Client: A phenylalanine sits next to a cysteine in a loop of my target, the 24 kDa subunit of NADH dehydrogenase (ubiquinone) from Clostridium. What does an antibody Fv need to bind around it?

The target sequence: MVTISVCVGSACHLKGSYKVINSLQKLISQYKLEASVELKGAFCLGHCTEGVSVKIDEEEKIYSVNEKNVEQFFDEEVIRRTKQ

The starting Fv: VH: EVQLLESGGGLVQPGGSLRLSCAASGFTFGYRYMSWVRQAPGKGLEWVSSINTKLGFTYYADSVKGRFTISRDNSKNTLYLQMNSLRAEDTAVYYCARQASSGGGGDLAMDVWGQGTTVTVSS VL: QAVLTQPASLSASPGASASLTCTLRSGINVGDRDIYWYQQKPGSPPQYLLRYFSDSDKQQGSGVPSRFSGSKDASANAGILLISGLQSEDEADYYCMIGLRDSMVFGGGTKLTVL

In silico complex, binder last:
């Protein structure tokens, strides 16, 4: 189970956290990964950057995700973890 | 003009239940966190629970997980806290708090607080 | 190990300055966190004072006098609330707060006495 945590704090909401969550939900469905990938909101992931802050599992790395890169993020960081 | 008004506190026996309400006025509920924070007599502040009012994501302190449920009704501009399996250590004043909205910082700041409602759990 | 540690009490004279510390537990770096500060007077709910992340990224609460300011001491892993020009109405309890992934955490509070 790969857990994707998307920051939904007020500042990240203004940067489009709702749109990122919707895109990730669509990608999970498109790839039929509902049993392998869990999507949840994170209360705070640290100081927000230019995009929406996103973490995978308990890893320290924080990704900056937006409408333009969410598909690339999913392909590069999420899908490969579901194959392990 | 912006106000939060808690209600529903009272005296309850251990193992009992209470439902707190927080009526909000003077602002739109949507796109923010709303929180419950408690303070036991003579003690400091303890965060209890938060909800993102738009997305419905909920967060709980470990001390209340599985016993308390936060919810909201955006059409009534009202926040709720369902408290089950109450214990003596849940005795406190319960505050409703609004987290600051957007605009340039302060994404977790609790900028508006209610006056609190008192919960006493005693045999 | 408490997540946030504040001294229980602090005394200072009118007109002086008070420096209130909020030390983060090992494993949480103060440089990565917004530090929120609240004031609470007896019988009243807390009031938001300010947030400090850096000198270029901070926020004063509405109506909060400029004599309240925030900073950080990286070597001590601590947030700092500075109150200059102390007045008798500044006598209160002061709480720091940070956000974590799934929670918010308050410090234990500092009782400031103005003598």
């Amino acid at each position: 189970m790969v857990t994707i945590s998307v920051c939904v704090g007020s500042a990240c909401h203004l940067k489009g956290s709702y749109k990122v969550i919707n895109s990730l939900q669509k990608l999970i469905s498109q790839y039929k990964l509902e049993a392998s990938v869990e999507l949840k909101g994170a209360f705070c992931l640290g100081h927000c950057t230019e995009g929406v802050s996103v973490k995978i599992d308990e890893e320290e790395k924080i990704y900056s995700v937006n409408e333009k890169n969410v598909e690339q993020f999913f392909d590069e960081e999420v899908i490969r973890r579901t194959k392990q | 003009e912006v106000q939060l008004l808690e209600s529903g506190g009272g005296l309850v026996q251990p193992g009992g239940s209470l439902r707190l309400s927080c009526a909000a006025s003077g602002f739109t509920f949507g796109y923010r966190y709303m929180s419950w924070v408690r303070q036991a007599p003579g003690k400091g502040l303890e965060w209890v629970s938060s909800i993102n009012t738009k997305l419905g994501f909920t967060y709980y302190a470990d001390s209340v997980k599985g016993r308390f449920t936060i919810s909201r009704d955006n059409s009534k501009n009202t926040l709720y806290l369902q408290m089950n399996s109450l214990r003596a250590e849940d005795t406190a004043v319960y505050y409703c708090a609004r987290q600051a909205s957007s605009g340039g910082g302060g994404d977790l700041a609790m900028d508006v607080w209610g006056q609190g409602t008192t919960v006493t759990v005693s045999s | 190990q408490a997540v946030l540690t504040q001294p229980a009490s602090l005394s200072a004279s009118p007109g002086a300055s008070a420096s209130l510390t909020c030390t983060l537990r090992s494993g949480i770096n103060v440089g990565d966190r917004d530090i929120y500060w609240y004031q609470q007077k007896p019988g009243s709910p807390p009031q938001y004072l300010l947030r400090y992340f850096s000198d270029s990224d901070k926020q004063q609460g509405s109506g909060v006098p400029s004599r309240f300011s925030g900073s950080k001491d990286a070597s001590a892993n601590a947030g700092i609330l500075l109150i200059s020009g102390l007045q008798s109405e500044d006598e209160a309890d002061y709480y720091c707060m940070i956000g974590l992934r799934d929670s918010m955490v308050f410090g234990g509070g500092t009782k400031l006495t103005v003598l």

Consultant: Every structure and outcome here is computed, and none is measured. HC and LC mark the binder's heavy and light chains, each numbered sequentially, and the incumbent is the best design so far.

Client: Do HC Tyr33→Lys and LC Gly99→Leu together leave binding unchanged?

Consultant: No, predicted binding goes down. The edits lie in CDR-H1 and CDR-L3. Neither the start nor this mutant has a reliable pose, so contacts offer no explanation, and neither edit can be blamed alone.

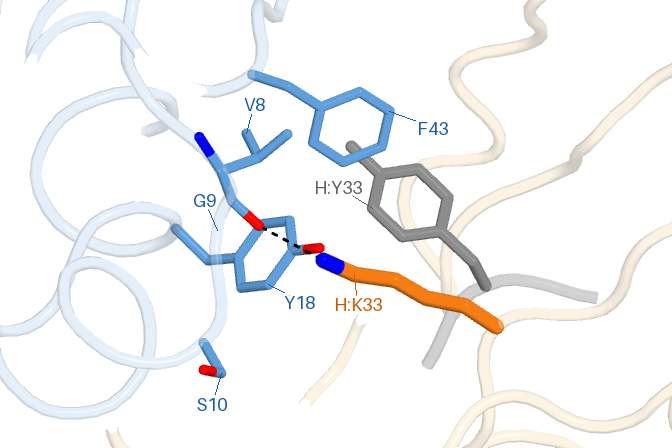
HC Tyr33→Lys near target Val8, Gly9, Ser10, Tyr18 and Phe43, with the old binder laid onto the new pose, the old side chain gray, the new one orange and the target blue. The close-ups each come from a single predicted structure, whose polar contacts are dashed; the text goes by what most predictions agree on, which may be fewer bonds.

Client: Is HC Lys54→Phe an upgrade or a downgrade?

Consultant: A predicted downgrade. It trades a positive charge in CDR-H2 for an aromatic ring, but the binder's placement stays too uncertain to say why that hurts.

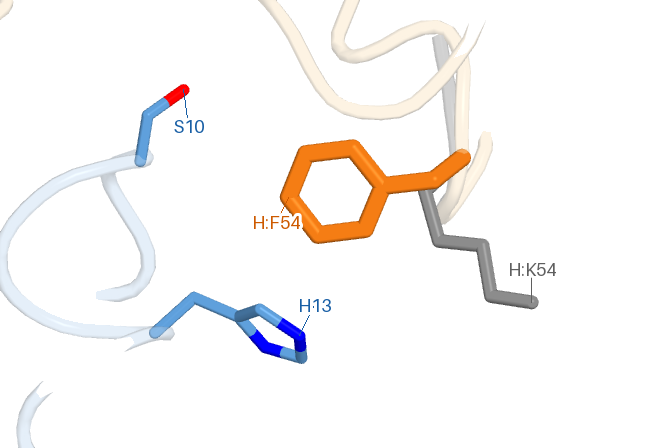
HC Lys54→Phe near target Ser10 and His13, with the old binder laid onto the new pose.

Client: Does HC Phe57→Glu make a better or a worse binder?

Consultant: A worse one, as modelled. This CDR-H2 position may prefer a ring to an acid, though there is no dependable pose to check that against.

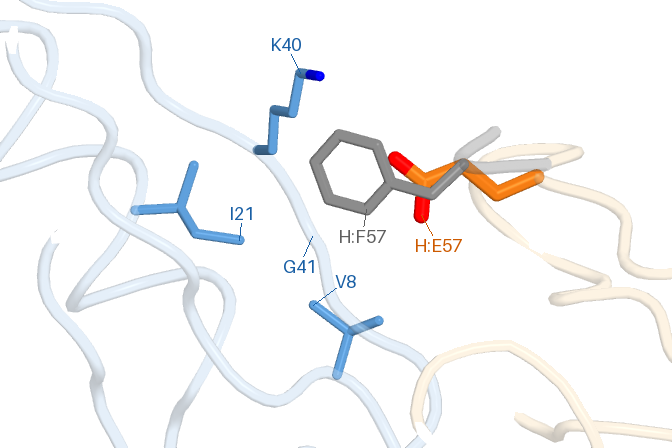
HC Phe57→Glu with target Val8, Ile21, Lys40 and Gly41.

Client: Should the HC Tyr33→Met mutant bind worse than the incumbent?

Consultant: Yes, it is expected to bind worse, again without a settled pose. Both mutants that replace this ring with a flexible chain lose ground, which suggests the ring is useful.

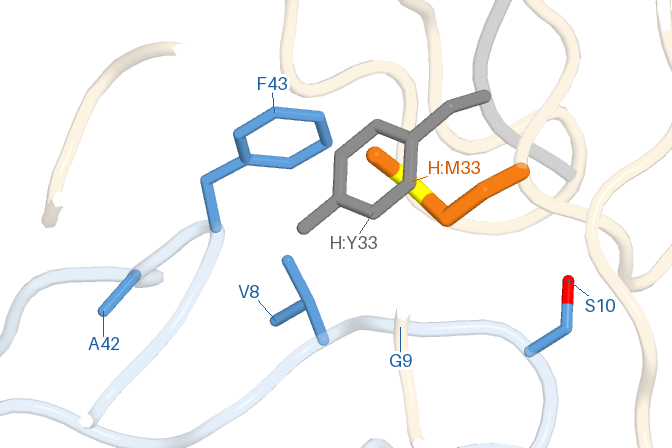
HC Tyr33→Met with target Val8, Gly9, Ser10, Ala42 and Phe43.

Client: Do HC Tyr31→Thr and LC Phe53→Tyr leave binding unchanged?

Consultant: Yes, predicted binding is about the same. Unlike the start, this mutant has readable contacts: HC Thr31 in CDR-H1 grazes target His13, and LC Tyr53 in CDR-L2 rests on target His47. They bring no clear gain, so neither edit is kept.

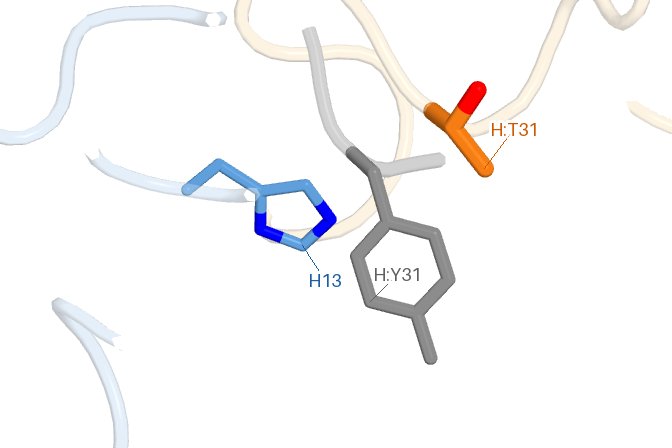
HC Tyr31→Thr with target His13.

Client: Is LC Ser103→Asp an upgrade or a downgrade?

Consultant: Neither; the prediction is a sideways move. Adding a negative charge to CDR-L3 leaves the pose unresolved, and the start remains the incumbent.

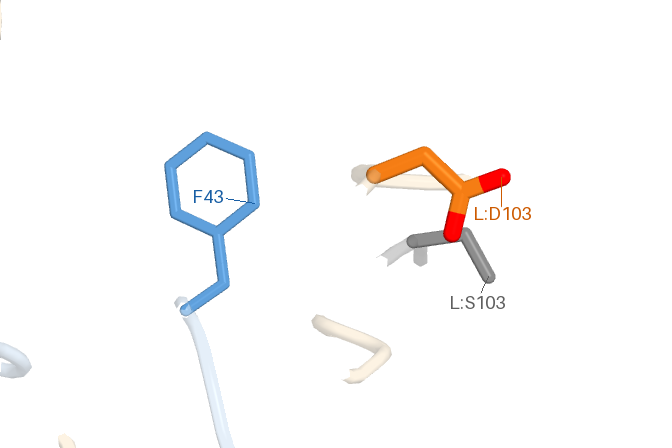
LC Ser103→Asp with target Phe43.

Client: Does HC Tyr59→Arg give a better or a worse binder?

Consultant: A worse binder, by prediction. A long, charged side chain replaces a CDR-H2 ring, but neither version docks clearly enough to show the cause.

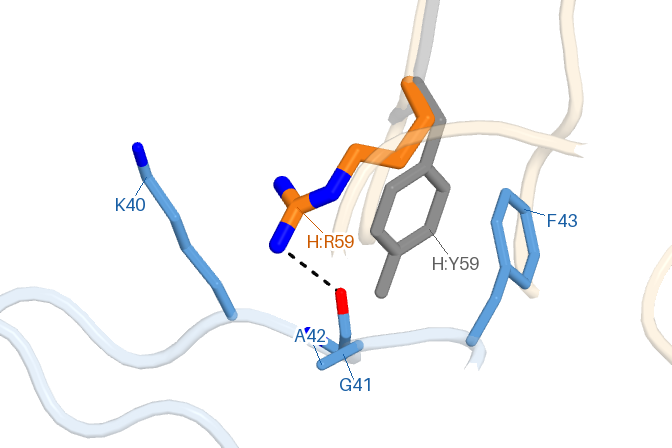
HC Tyr59→Arg near target Lys40, Gly41, Ala42 and Phe43, with the old binder laid onto the new pose.

Client: Should HC Phe57→Trp bind worse than the incumbent?

Consultant: No, it is predicted to bind far better. An uncertain pose becomes a defined one, with the tryptophan lying against target Ile21, Leu39, Lys40 and Gly41 and hydrogen bonding to the backbone of that leucine. Indole offers a broader face than phenylalanine and an NH donor, which plausibly anchor it where the target's helix and strand meet. This mutant becomes the incumbent.

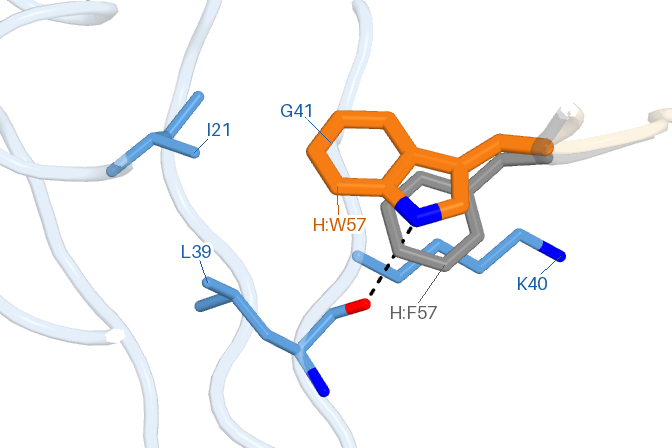
HC Phe57→Trp near target Ile21, Leu39, Lys40 and Gly41, with the old binder laid onto the new pose.

Client: Do HC Tyr59→Phe and LC Asp102→Asn leave binding unchanged?

Consultant: No, computed binding falls sharply. HC Tyr59 packs against target Lys40, Gly41 and Phe43 and hydrogen bonds to the glycine's backbone. Phenylalanine, lacking the hydroxyl, loses that bond and the lysine contact. HC Thr58 also loses its backbone hydrogen bond to target Lys40, although HC Trp47 gains packing on target Phe43. In CDR-L3, LC residue 102 only brushes the target either way. The missing hydroxyl is a tempting explanation, but the lost charge could matter too.

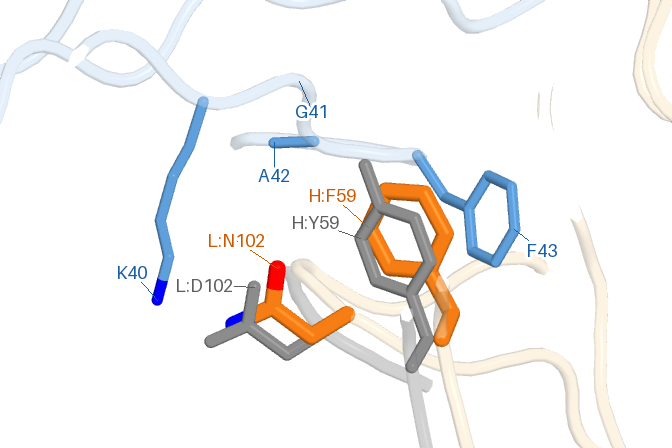
HC Tyr59→Phe and LC Asp102→Asn with target Lys40, Gly41, Ala42 and Phe43.

Client: Is HC Trp57→Asp an upgrade or a downgrade?

Consultant: A large predicted downgrade. The binder no longer has a trustworthy pose. A short carboxylate presumably cannot cover target Ile21 and the neighbouring strand, or donate a hydrogen bond to the backbone of target Leu39.

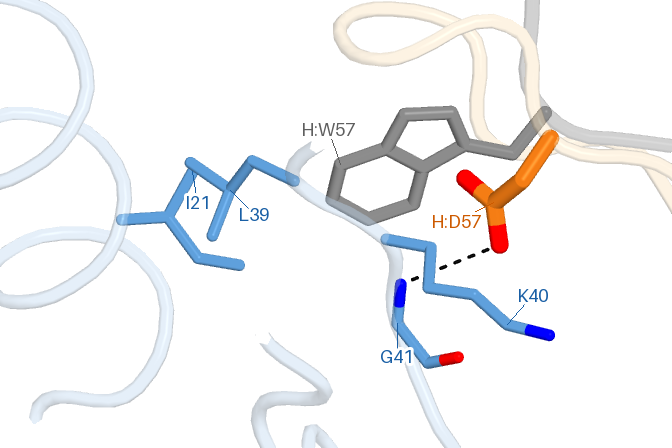
HC Trp57→Asp with target Ile21, Leu39, Lys40 and Gly41.

Client: Does HC Asn52→His make a better or a worse binder?

Consultant: A better one, as modelled. This CDR-H2 residue exchanges a hydrogen bond to target Tyr18 for packing against it. The tyrosine may be better served by a neighbouring ring than by a small amide. The edit is carried forward with HC Trp57.

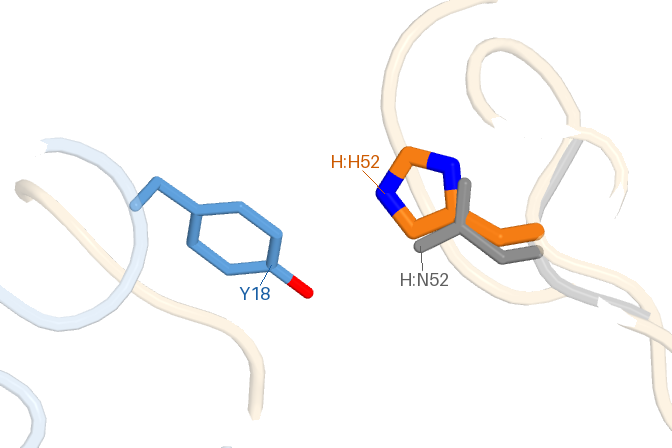
HC Asn52→His with target Tyr18.

Client: Should LC Leu100→Trp bind worse than the incumbent?

Consultant: Yes, weaker binding is expected. LC Leu100 forms a backbone-to-backbone hydrogen bond with target Cys44, which tryptophan merely skims. Next door, LC Arg101 loses its hydrogen bonds to target Ser5 and the backbone of target Asp57, along with its packing on target Leu45. The bulk probably displaces CDR-L3, and new packing of HC Ser50 on target Phe43 does not compensate.

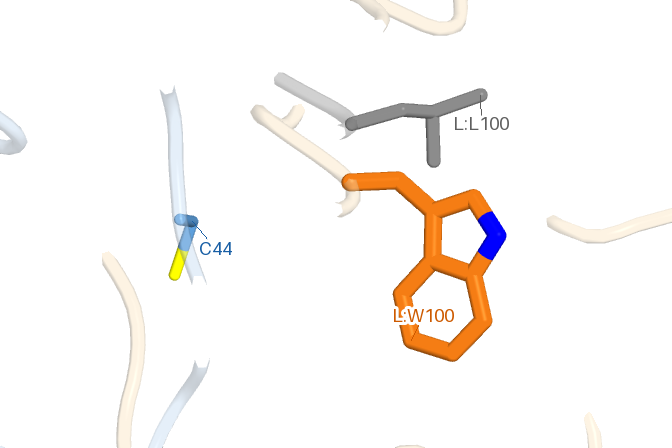
LC Leu100→Trp with target Cys44.

Client: Do HC Gly105→Glu and LC Gly99→Leu leave binding unchanged?

Consultant: No, predicted binding goes up. LC Gly99 hardly reaches target Phe43 and Cys44, whereas leucine packs against the phenylalanine, and LC Tyr36 gains a hydrogen bond to target Ser10. In CDR-H3, HC residue 105 shifts from faint contact with target Ser17 and Tyr18 to faint contact with target His13 and Tyr18. Filling space beside the phenylalanine is a plausible reason, but no mutant isolates the leucine. Both edits join the incumbent.

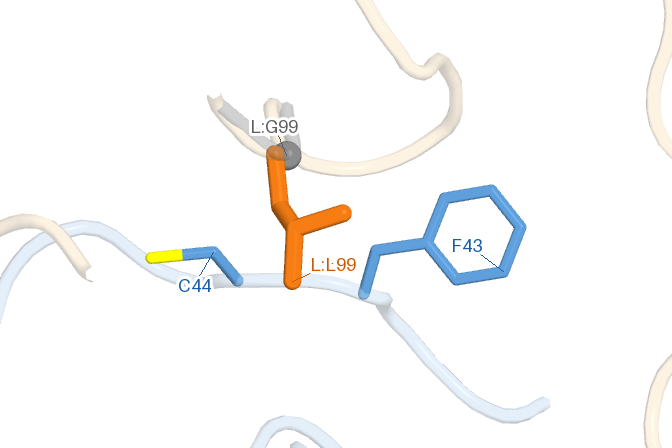
LC Gly99→Leu with target Phe43 and Cys44.

Client: Is HC Ser102→Tyr an upgrade or a downgrade?

Consultant: A downgrade, by prediction. The serine has no lasting target contact, and tyrosine only grazes target Tyr18, while HC Asp107 loses its hydrogen bond to target Ser10. The larger residue may disturb CDR-H3 for little return.

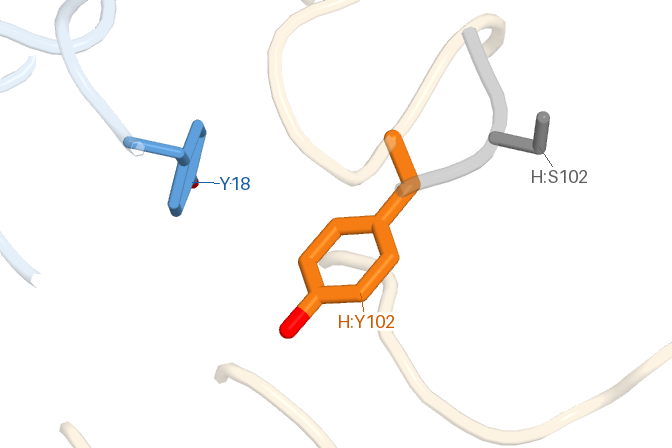
HC Ser102→Tyr with target Tyr18.

Client: Does LC Leu100→Val give a better or a worse binder?

Consultant: A worse one, as computed. The backbone bond with target Cys44 fades to a light touch. HC Asp107 also loses its bond to target Ser10, and LC Phe53 its packing on target Cys48. Since both a larger and a smaller replacement break the backbone bond, leucine's shape may be what positions this loop.

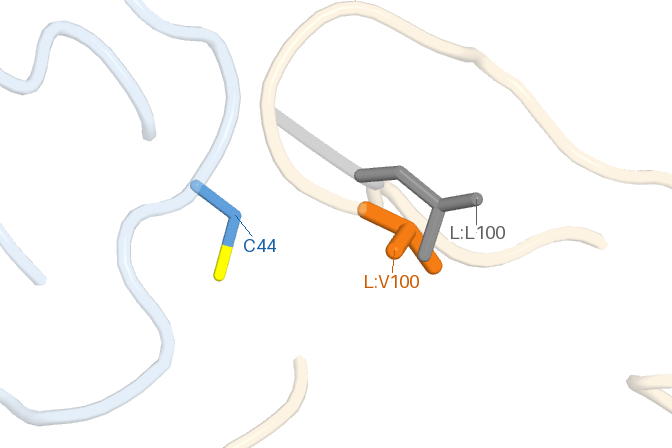
LC Leu100→Val with target Cys44.

Client: Should HC Trp57→Tyr bind worse than the incumbent?

Consultant: Yes, it is predicted to bind far worse. Tyrosine still lies along target Leu39, Lys40 and Gly41, but loses target Ile21 and the hydrogen bond to the leucine's backbone. The HC Thr58 bond and HC Tyr59 packing at target Lys40 also go, as does LC Phe53 packing on target Ala11. Being aromatic seems insufficient here without the reach and NH placement of indole.

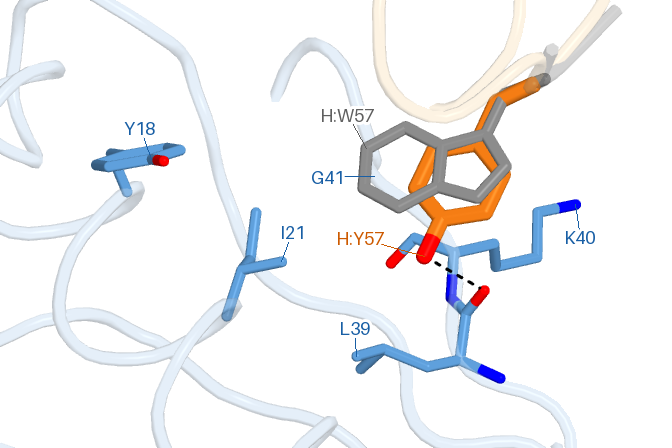
HC Trp57→Tyr with target Tyr18, Ile21, Leu39, Lys40 and Gly41.

Client: Does LC Asp102→Ser leave binding unchanged?

Consultant: No, predicted binding drops steeply, and the pose becomes unreliable. The aspartate only brushes target Gly41 and Phe43, so its contacts do not explain this. It may help shape CDR-L3, which would also fit the poor result of the mutant carrying asparagine there.

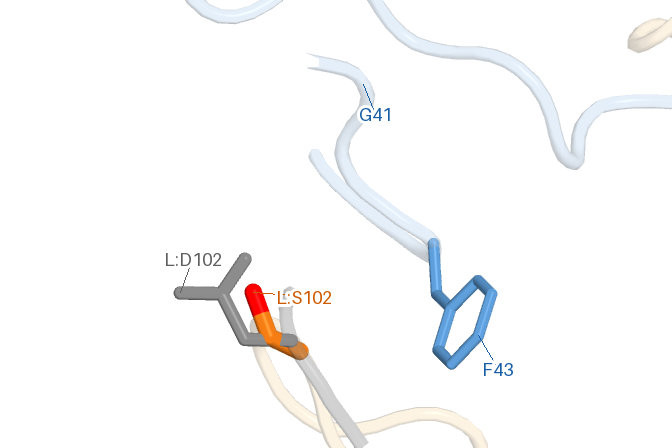
LC Asp102→Ser with target Gly41 and Phe43.

Client: Which design comes out best overall?

Consultant: The one carrying HC Asn52→His, HC Phe57→Trp, HC Gly105→Glu and LC Gly99→Leu. It is predicted to bind far better than the start, with a confidently modelled interface.

Its sequence: VH: EVQLLESGGGLVQPGGSLRLSCAASGFTFGYRYMSWVRQAPGKGLEWVSSIHTKLGWTYYADSVKGRFTISRDNSKNTLYLQMNSLRAEDTAVYYCARQASSGGEGDLAMDVWGQGTTVTVSS VL: QAVLTQPASLSASPGASASLTCTLRSGINVGDRDIYWYQQKPGSPPQYLLRYFSDSDKQQGSGVPSRFSGSKDASANAGILLISGLQSEDEADYYCMILLRDSMVFGGGTKLTVL

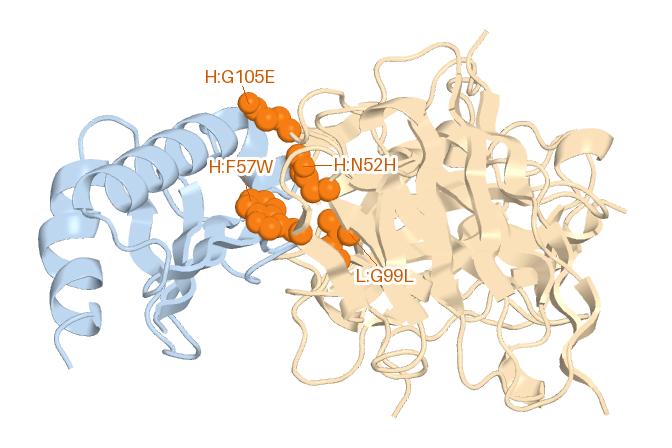
The whole final complex, with the target pale blue, the binder pale orange and the side chains that differ from the start as orange spheres.

Client: What does this target want from a binder?

Consultant: Above all, the predictions favor tryptophan at HC 57, spanning target Ile21 and the strand from Leu39 to Gly41. HC Thr58 and Tyr59 add hydrogen bonds along that strand, and histidine at HC 52 suits target Tyr18.

Around target Phe43 they favor aromatic and aliphatic side chains: HC Tyr33 and Leu108, and LC Leu99 and Met104. Target Ser10 takes hydrogen bonds from HC Asp107 and LC Tyr36. In CDR-L3, LC Leu100 and Arg101 pair with the target's backbone at Cys44, and the arginine forms a salt bridge with target Glu58.

They disfavor smaller rings or acids at HC 57, flexible chains in place of the tyrosines at HC 33 and 59, added rings at HC 54 and 102, and resizing LC Leu100. They also favor keeping LC Asp102, however little of the target it touches.